The target is a PRC-barrel domain-containing protein from a Chloroflexota bacterium: MDGNELEEEREVAWLAMPEKAPVLGQSGEEIGRMEELLGDKEDDIFHGIVLKLARGGHKVEVAADRIPKITTRRIYTDLTADELEHLPPIK

The starting design is a 94-residue minibinder: SMLKILEKLIKLFKEKGADIRLAIYILEKPVKGKVIPHYGINKMRDGYLIHVIIDIFDGNLLYYLVVRKFVKEKEEAKKISKEWKKLVKNIINQ

Computed backbone of the complex, before any changes:
């Protein structure tokens, strides 16, 4: 059993991010699900995620500097509702 | 002991000028003593944030250590992260 299976929510590094993790906005509301992890695995550098928005279902890119915390259960962002409305969609 | 490993890790990272946070959790099911490090670097707008997250299991206790350091340059971040991996491995394996 590794540490990711514990009941207690714990911060993890980007490569231990849960698949399809719920993504929270600044106010703690679920804004969507992680679709794709973006980064340089060889250099171990996290760049961000592709977020599939709950509202509308389109995808946006969220840079790592907007993701203050990744845990065993979810991804925390500092994105506001206004910012979400103005993020350019990606394919 | 696990407490000695924790003390050495805290001393190491204080000497490296890193930001250190420690949390302690009480587990419902005990876990045999082990240490699981996690490493990474976050690309930030103005630089790079180096992370080390270390789970230290000691029976019913989990010591949860988060270590961070910000640097401006990518190559400096990579060098520090590589150095920290080696130093942490040495402490864990001693």
């Amino acid at each position: 059993m590794d540490g990711n299976e514990l009941e207690e929510e714990r911060e993890v590094a980007w490569l231990a991010m849960p698949e399809k993790a719920p993504v929270l906005g600044q106010s703690g509301e679920e804004i969507g699900r992680m679709e794709e992890l973006l980064g340089d695995k060889e250099d171990d550098i996290f760049h961000g995620i592709v977020l599939k928005l709950a509202r509308g279902g389109h995808k946006v890119e969220v840079a790592a500097d907007r993701i203050p915390k990744i845990t065993t259960r979810r991804i925390y962002t500092d994105l506001t509702a206004d910012e979400l409305e103005h993020l350019p969609p990606i394919k | 002991s696990m407490l000695k490993i924790l003390e050495k890790l805290i001393k190491l990272f204080k000497e490296k000028g890193a930001d250190i946070r420690l949390a302690i959790y009480i587990l419902e099911k005990p876990v045999k003593g082990k240490v699981i490090p996690h490493y990474g670097i976050n690309k930030m707008r103005d630089g790079y944030l180096i992370h080390v997250i270390i789970d230290i299991f000691d029976g019913n206790l989990l010591y949860y250590l988060v270590v961070r350091k910000f640097v401006k340059e990518k190559e400096e971040a990579k060098k520090i992260s590589k150095e920290w991996k080696k130093l942490v491995k040495n402490i864990i394996n001693q």

The site on the target is largely acidic. It comprises a loop from Glu8 to Ala16, a strand from Asp44 to His47 with Asp43 just before it, and the helical residues Ala64 and Asp65. Every mutation below is in the binder. All structures are computational predictions, and each outcome is calculated from the modelled interface rather than measured.

Problem: The first round puts p.His38Gln into the binder's second strand. What does it do?

Solution: Predicted binding is far stronger. Histidine only grazes target Ala13, whereas glutamine rests against target Val12 and Ala13 and hydrogen-bonds to the Ala13 backbone. Its flexible amide probably reaches a partner that the ring cannot. This variant becomes the current lead.

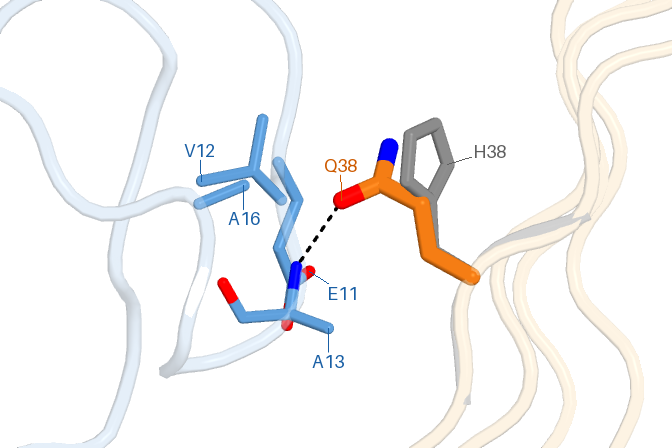
Binder p.His38Gln near target Val12 and Ala13, with the old side chain gray, the new one orange and target residues blue. In every panel, a dashed line is a polar contact in that particular model; a bond that most other predictions lack is treated as absent in the text.

Problem: How does p.Gln38Phe fare at the same position?

Solution: It comes out behind in the prediction. Phenylalanine touches target Val12 and Ala16, but its side chain cannot hydrogen-bond to Ala13, which suggests that the polar link matters more than bulk. Gln38 stays.

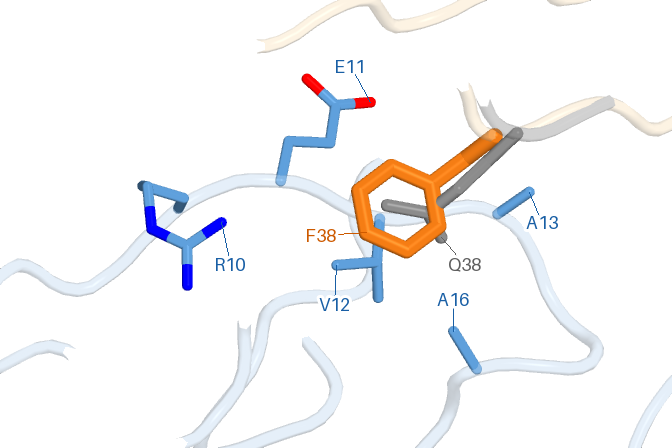
Binder p.Gln38Phe beside target Val12, Ala13 and Ala16.

Problem: What about p.Tyr25Glu/p.Asp55His, in the first and third strands?

Solution: The pair is expected to hurt and is dropped. Binder Glu25 forms a salt bridge with target Arg10 but sits near the like charge of target Glu8. Binder His55 trades aspartate's salt bridge to Arg10 for packing there and a hydrogen bond to the target Glu11 backbone. Either mutation could be responsible.

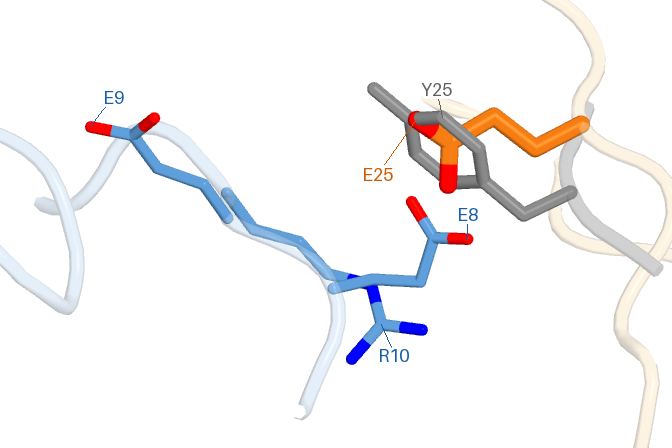
Binder p.Tyr25Glu with target Glu8, Glu9 and Arg10.

Problem: Does p.Tyr39His, in the second strand, change anything?

Solution: Predicted binding is about the same, so the current lead stands. Both rings merely brush target Ala13 and Asp44, which may leave little to gain or lose by swapping them.

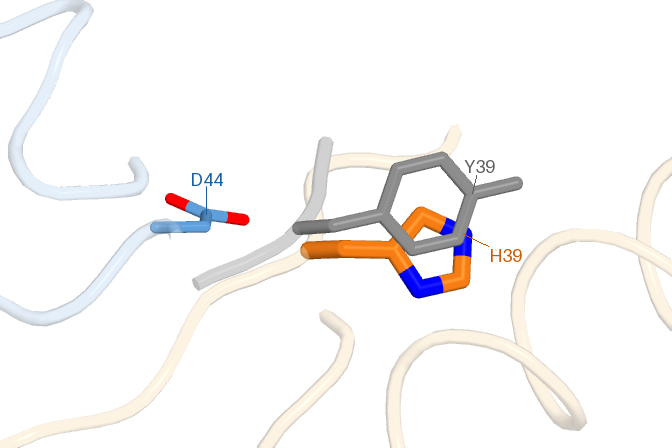
Binder p.Tyr39His near target Asp44.

Problem: What follows from p.Ile41Trp/p.Arg68Leu, in the second and fourth strands?

Solution: The variant falls far behind in the prediction. Binder Trp41 keeps the backbone hydrogen bonds to target Asp44 and Phe46 and adds contact with Asp43, but binder Tyr48 comes away from target Ile45. Leu68, meanwhile, gives up arginine's salt bridge with target Glu11. Crowding, the lost charge pair or both may be at work, and neither mutation is kept.

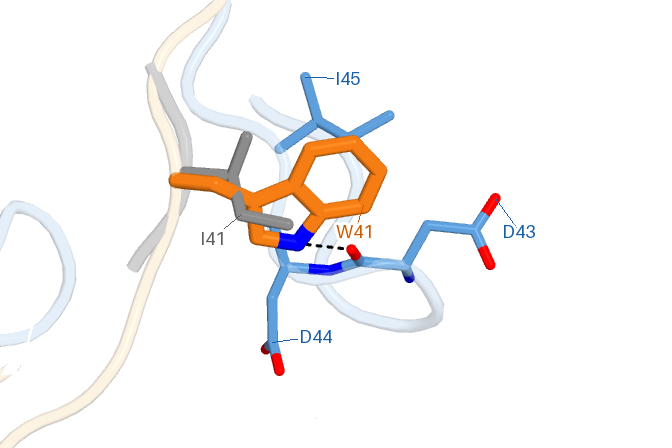
Binder p.Ile41Trp against target Asp43, Asp44 and Ile45.

Problem: Where does p.Ala23Glu, in the first strand, leave the design?

Solution: It comes out level in the prediction and is not adopted. Neither side chain makes lasting contact with the target, so the added charge probably has little to act on.

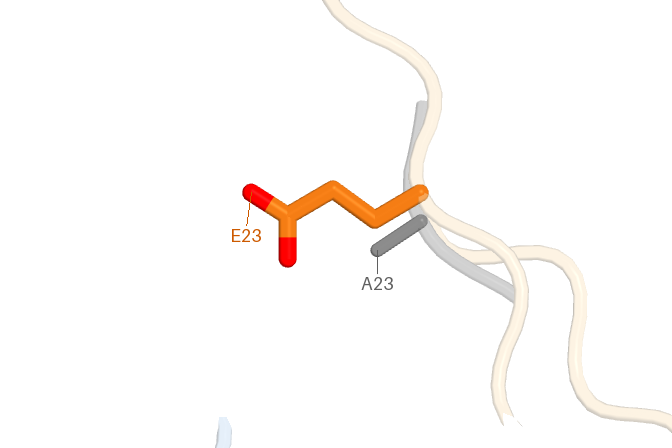
Binder p.Ala23Glu, with no target residue close enough to draw.

Problem: How does the third strand take p.Ile53Arg/p.Asp55Gln?

Solution: Predicted binding is much weaker, and the current lead holds. Binder Arg53 gains a salt bridge with target Glu11 but loses isoleucine's packing against Glu11 and Val12. Gln55 lets go of target Arg10. One new charge pair apparently cannot replace both a nonpolar contact and an existing salt bridge.

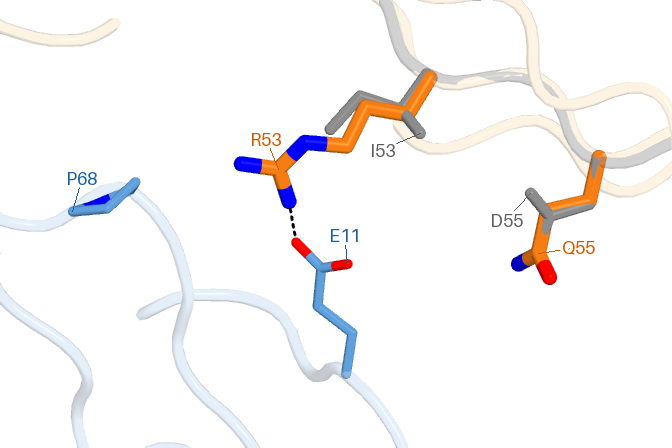
Binder p.Ile53Arg/p.Asp55Gln with target Glu11 and Pro68, the old binder laid onto the new pose.

Problem: What happens with p.Tyr39His/p.Ile41Asn, both in the second strand?

Solution: This pair is expected to hurt badly and is discarded. The binder cannot be placed reliably, so its new contacts are unknown. Since p.Tyr39His alone is neutral, suspicion falls on Asn41. Isoleucine there lies against target Ile45 while its backbone pairs with the target strand, and a small polar side chain may fail to support that arrangement.

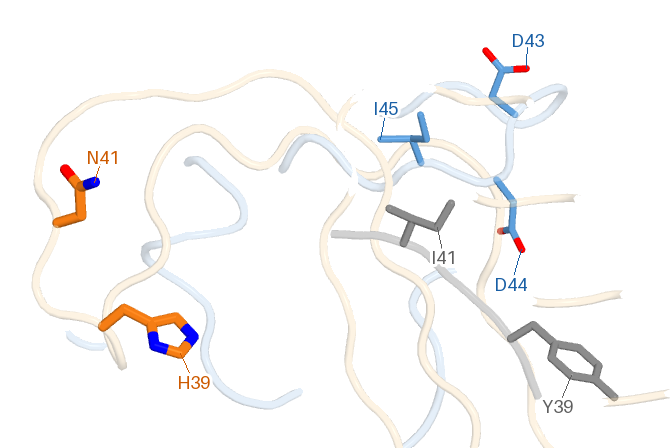
Binder p.Tyr39His/p.Ile41Asn laid onto the earlier pose, beside target Asp43, Asp44 and Ile45.

Problem: What is the effect of p.Tyr64Asn, in the fourth strand?

Solution: It comes out ahead in the prediction and becomes the current lead. Asparagine no longer packs against target Glu11, but retains the hydrogen bond to its backbone and the contact with Arg10. Elsewhere, binder Tyr25 gains a hydrogen bond to the target Glu9 backbone, while binder Ile53 and Val66 meet target Ala13 and Glu11, respectively. The smaller residue may let the loop settle against this version of the sheet.

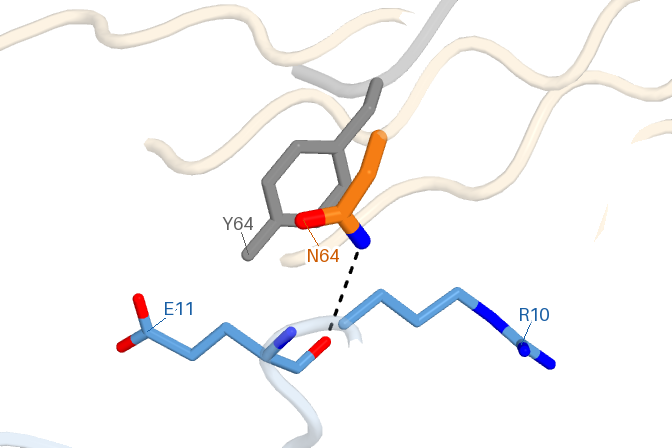
Binder p.Tyr64Asn beside target Arg10 and Glu11.

Problem: How does p.Asn42Val/p.Ile53Val, in the second and third strands, compare?

Solution: Predicted binding is stronger, and both mutations join the current lead. Binder Val42 keeps the contact with target Phe46 and adds Ala64, a nonpolar setting that plausibly suits valine. Val53 touches target Glu11, Val12 and Ala13 just as isoleucine does, and binder His51 gains a hydrogen bond to Glu11. The credit cannot be divided between the two.

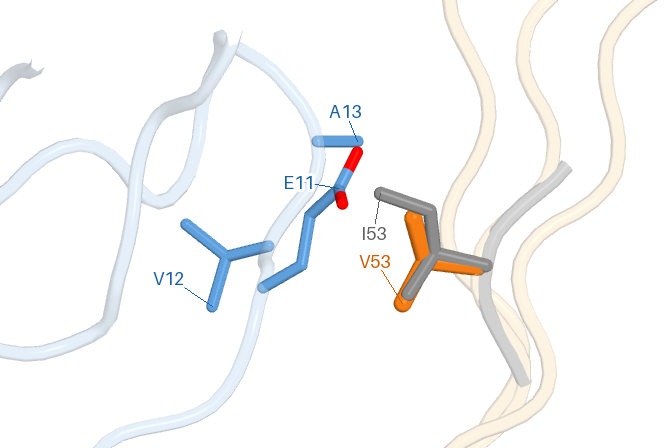
Binder p.Ile53Val with target Glu11, Val12 and Ala13.

Problem: What comes of p.Arg45Lys/p.Val66Phe, in a loop and the fourth strand?

Solution: The pair lands far behind in the prediction and is set aside. Position 45 keeps its backbone hydrogen bond with target Asp65, and position 66 still touches target Glu11. However, binder His51 and Asn64 lose their hydrogen bonds to Glu11, and binder Val42 leaves target Ala64. The bulky phenylalanine may disturb its neighbours, though lysine could also contribute.

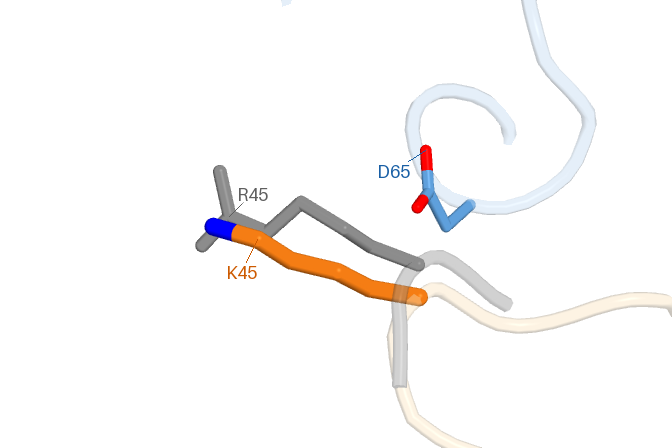
Binder p.Arg45Lys near target Asp65.

Problem: This round tries p.Val42Ile/p.Asn64Tyr, returning tyrosine to the fourth strand. What results?

Solution: The prediction is essentially a tie, and the current lead stays. Binder Ile42 touches target Phe46 but not Ala64, Tyr64 regains packing against target Glu11, and binder Val53 loses target Ala13. These shifts may offset one another, so asparagine's earlier advantage could depend on its surroundings.

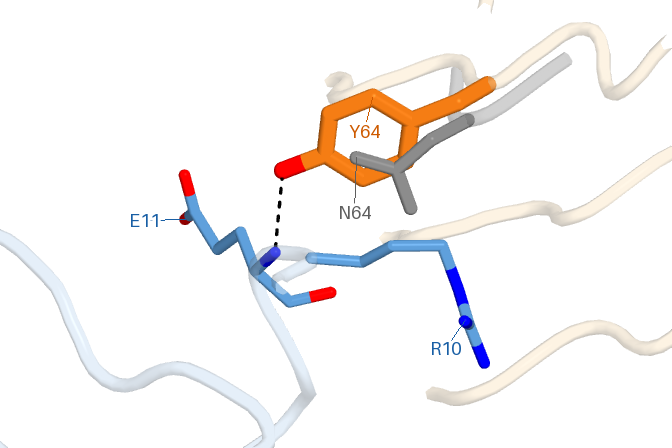
Binder p.Asn64Tyr next to target Arg10 and Glu11.

Problem: How does the second strand respond to p.Tyr39Asn/p.Lys43Leu?

Solution: Predicted binding is far weaker, so neither mutation is carried forward. The binder adopts a different pose in which neither position holds on to the target. Gone are Tyr39's light contacts with target Ala13, Trp14 and Asp44, and Lys43's backbone pairing with target Phe46. Leucine has the same backbone groups as lysine, so that loss is probably indirect.

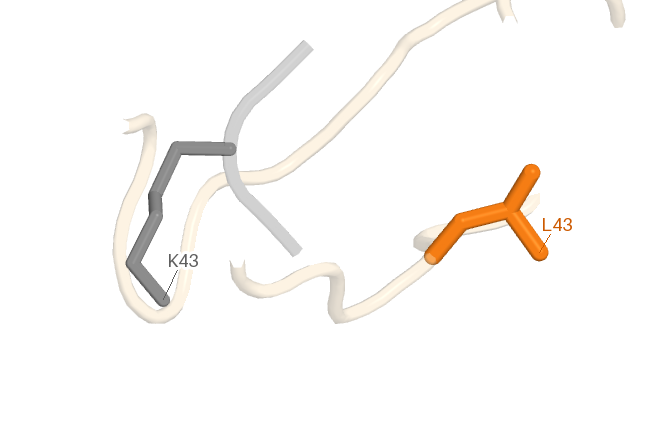
Binder p.Lys43Leu, the old binder laid onto the new pose, with no target residue near enough to draw.

Problem: What does p.Lys78Gly do in the second helix?

Solution: It is expected to make little difference and is not retained. Glycine removes lysine's packing and salt bridge with target Asp43, while binder Lys43 regains contact with target His47. This particular charge pair seems dispensable.

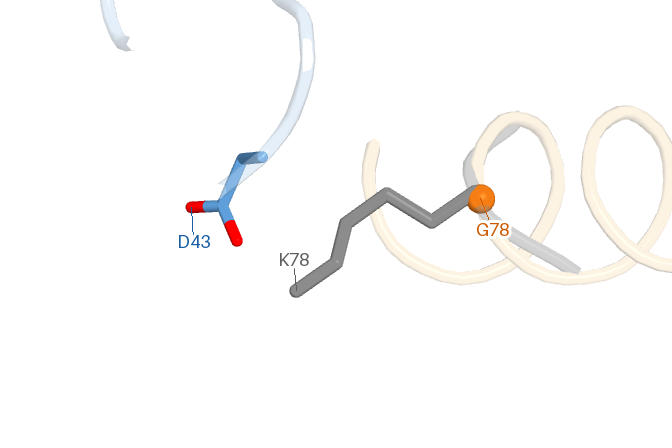
Binder p.Lys78Gly near target Asp43.

Problem: And p.Tyr48Trp, in the third strand?

Solution: Predicted binding holds steady, and the current lead keeps tyrosine. Either ring leans on target Ile45, suggesting that tyrosine already supplies enough nonpolar surface.

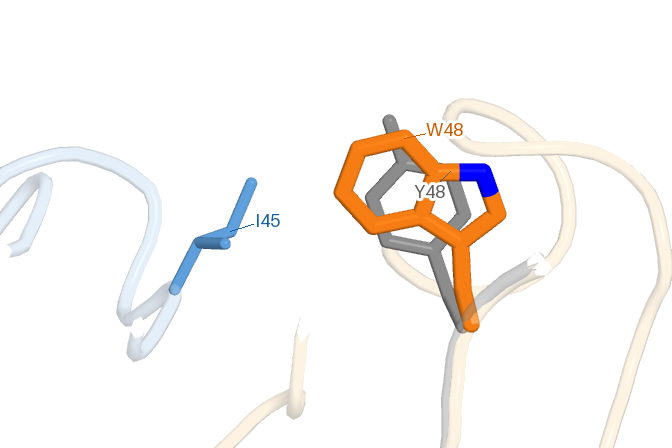
Binder p.Tyr48Trp against target Ile45.

Problem: How does p.Ile26Leu/p.Phe57Leu, in the first and third strands, turn out?

Solution: It draws even in the prediction, leaving the current lead in place. Binder position 26 skims target Glu8 with either side chain. Leu57 exchanges a faint contact with target Arg10 for packing against target Leu6, with no evident benefit.

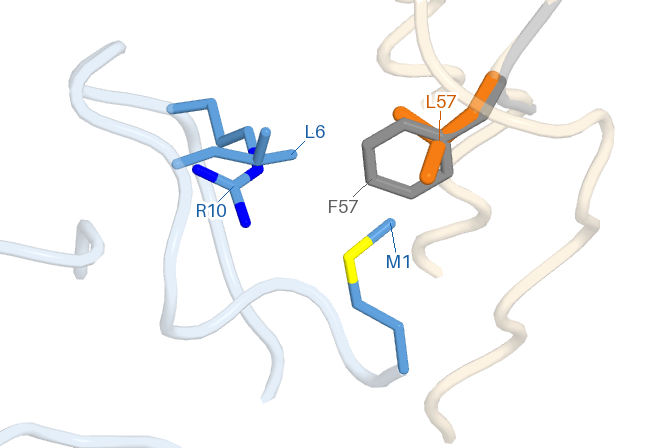
Binder p.Phe57Leu with target Met1, Leu6 and Arg10.

The best design overall carries p.His38Gln/p.Asn42Val/p.Ile53Val/p.Tyr64Asn. Its interface is modelled with confidence, and its predicted binding is far stronger than that of the start.

Its sequence is: SMLKILEKLIKLFKEKGADIRLAIYILEKPVKGKVIPQYGIVKMRDGYLIHVVIDIFDGNLLYNLVVRKFVKEKEEAKKISKEWKKLVKNIINQ

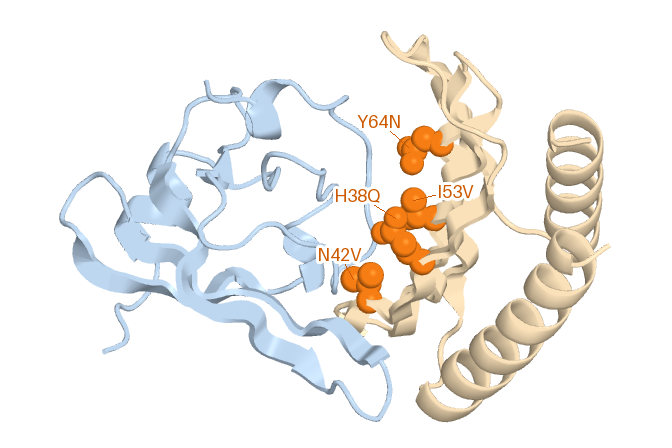
The final complex, with the target pale blue, the binder pale orange and side chains that differ from the start as orange spheres.

The predictions favor a binder that holds both the target's strand and its loop. Along the strand, binder Ile41 and Lys43 supply backbone pairing with target Asp44 and Phe46. Position 41 appears to want a medium-sized nonpolar side chain against target Ile45, joined by tyrosine or tryptophan at 48. Valine at 42 fits against target Phe46 and Ala64.

At the loop, they favor glutamine at binder position 38 and, less decisively, asparagine at 64, both hydrogen-bonding to the target backbone. Compact valines at 53 and 66 provide packing, and Tyr25 lies along target Glu8 to Arg10. Binder Asp55 and Arg68 complement target Arg10 and Glu11 and look worth keeping, although neither is tested alone.

The predictions argue against phenylalanine at binder position 38 and probably asparagine at 41. On the weaker evidence of paired mutations, they also discourage large rings at 41 or 66, charges at 25 or 53, and replacing Tyr39 and Lys43 together.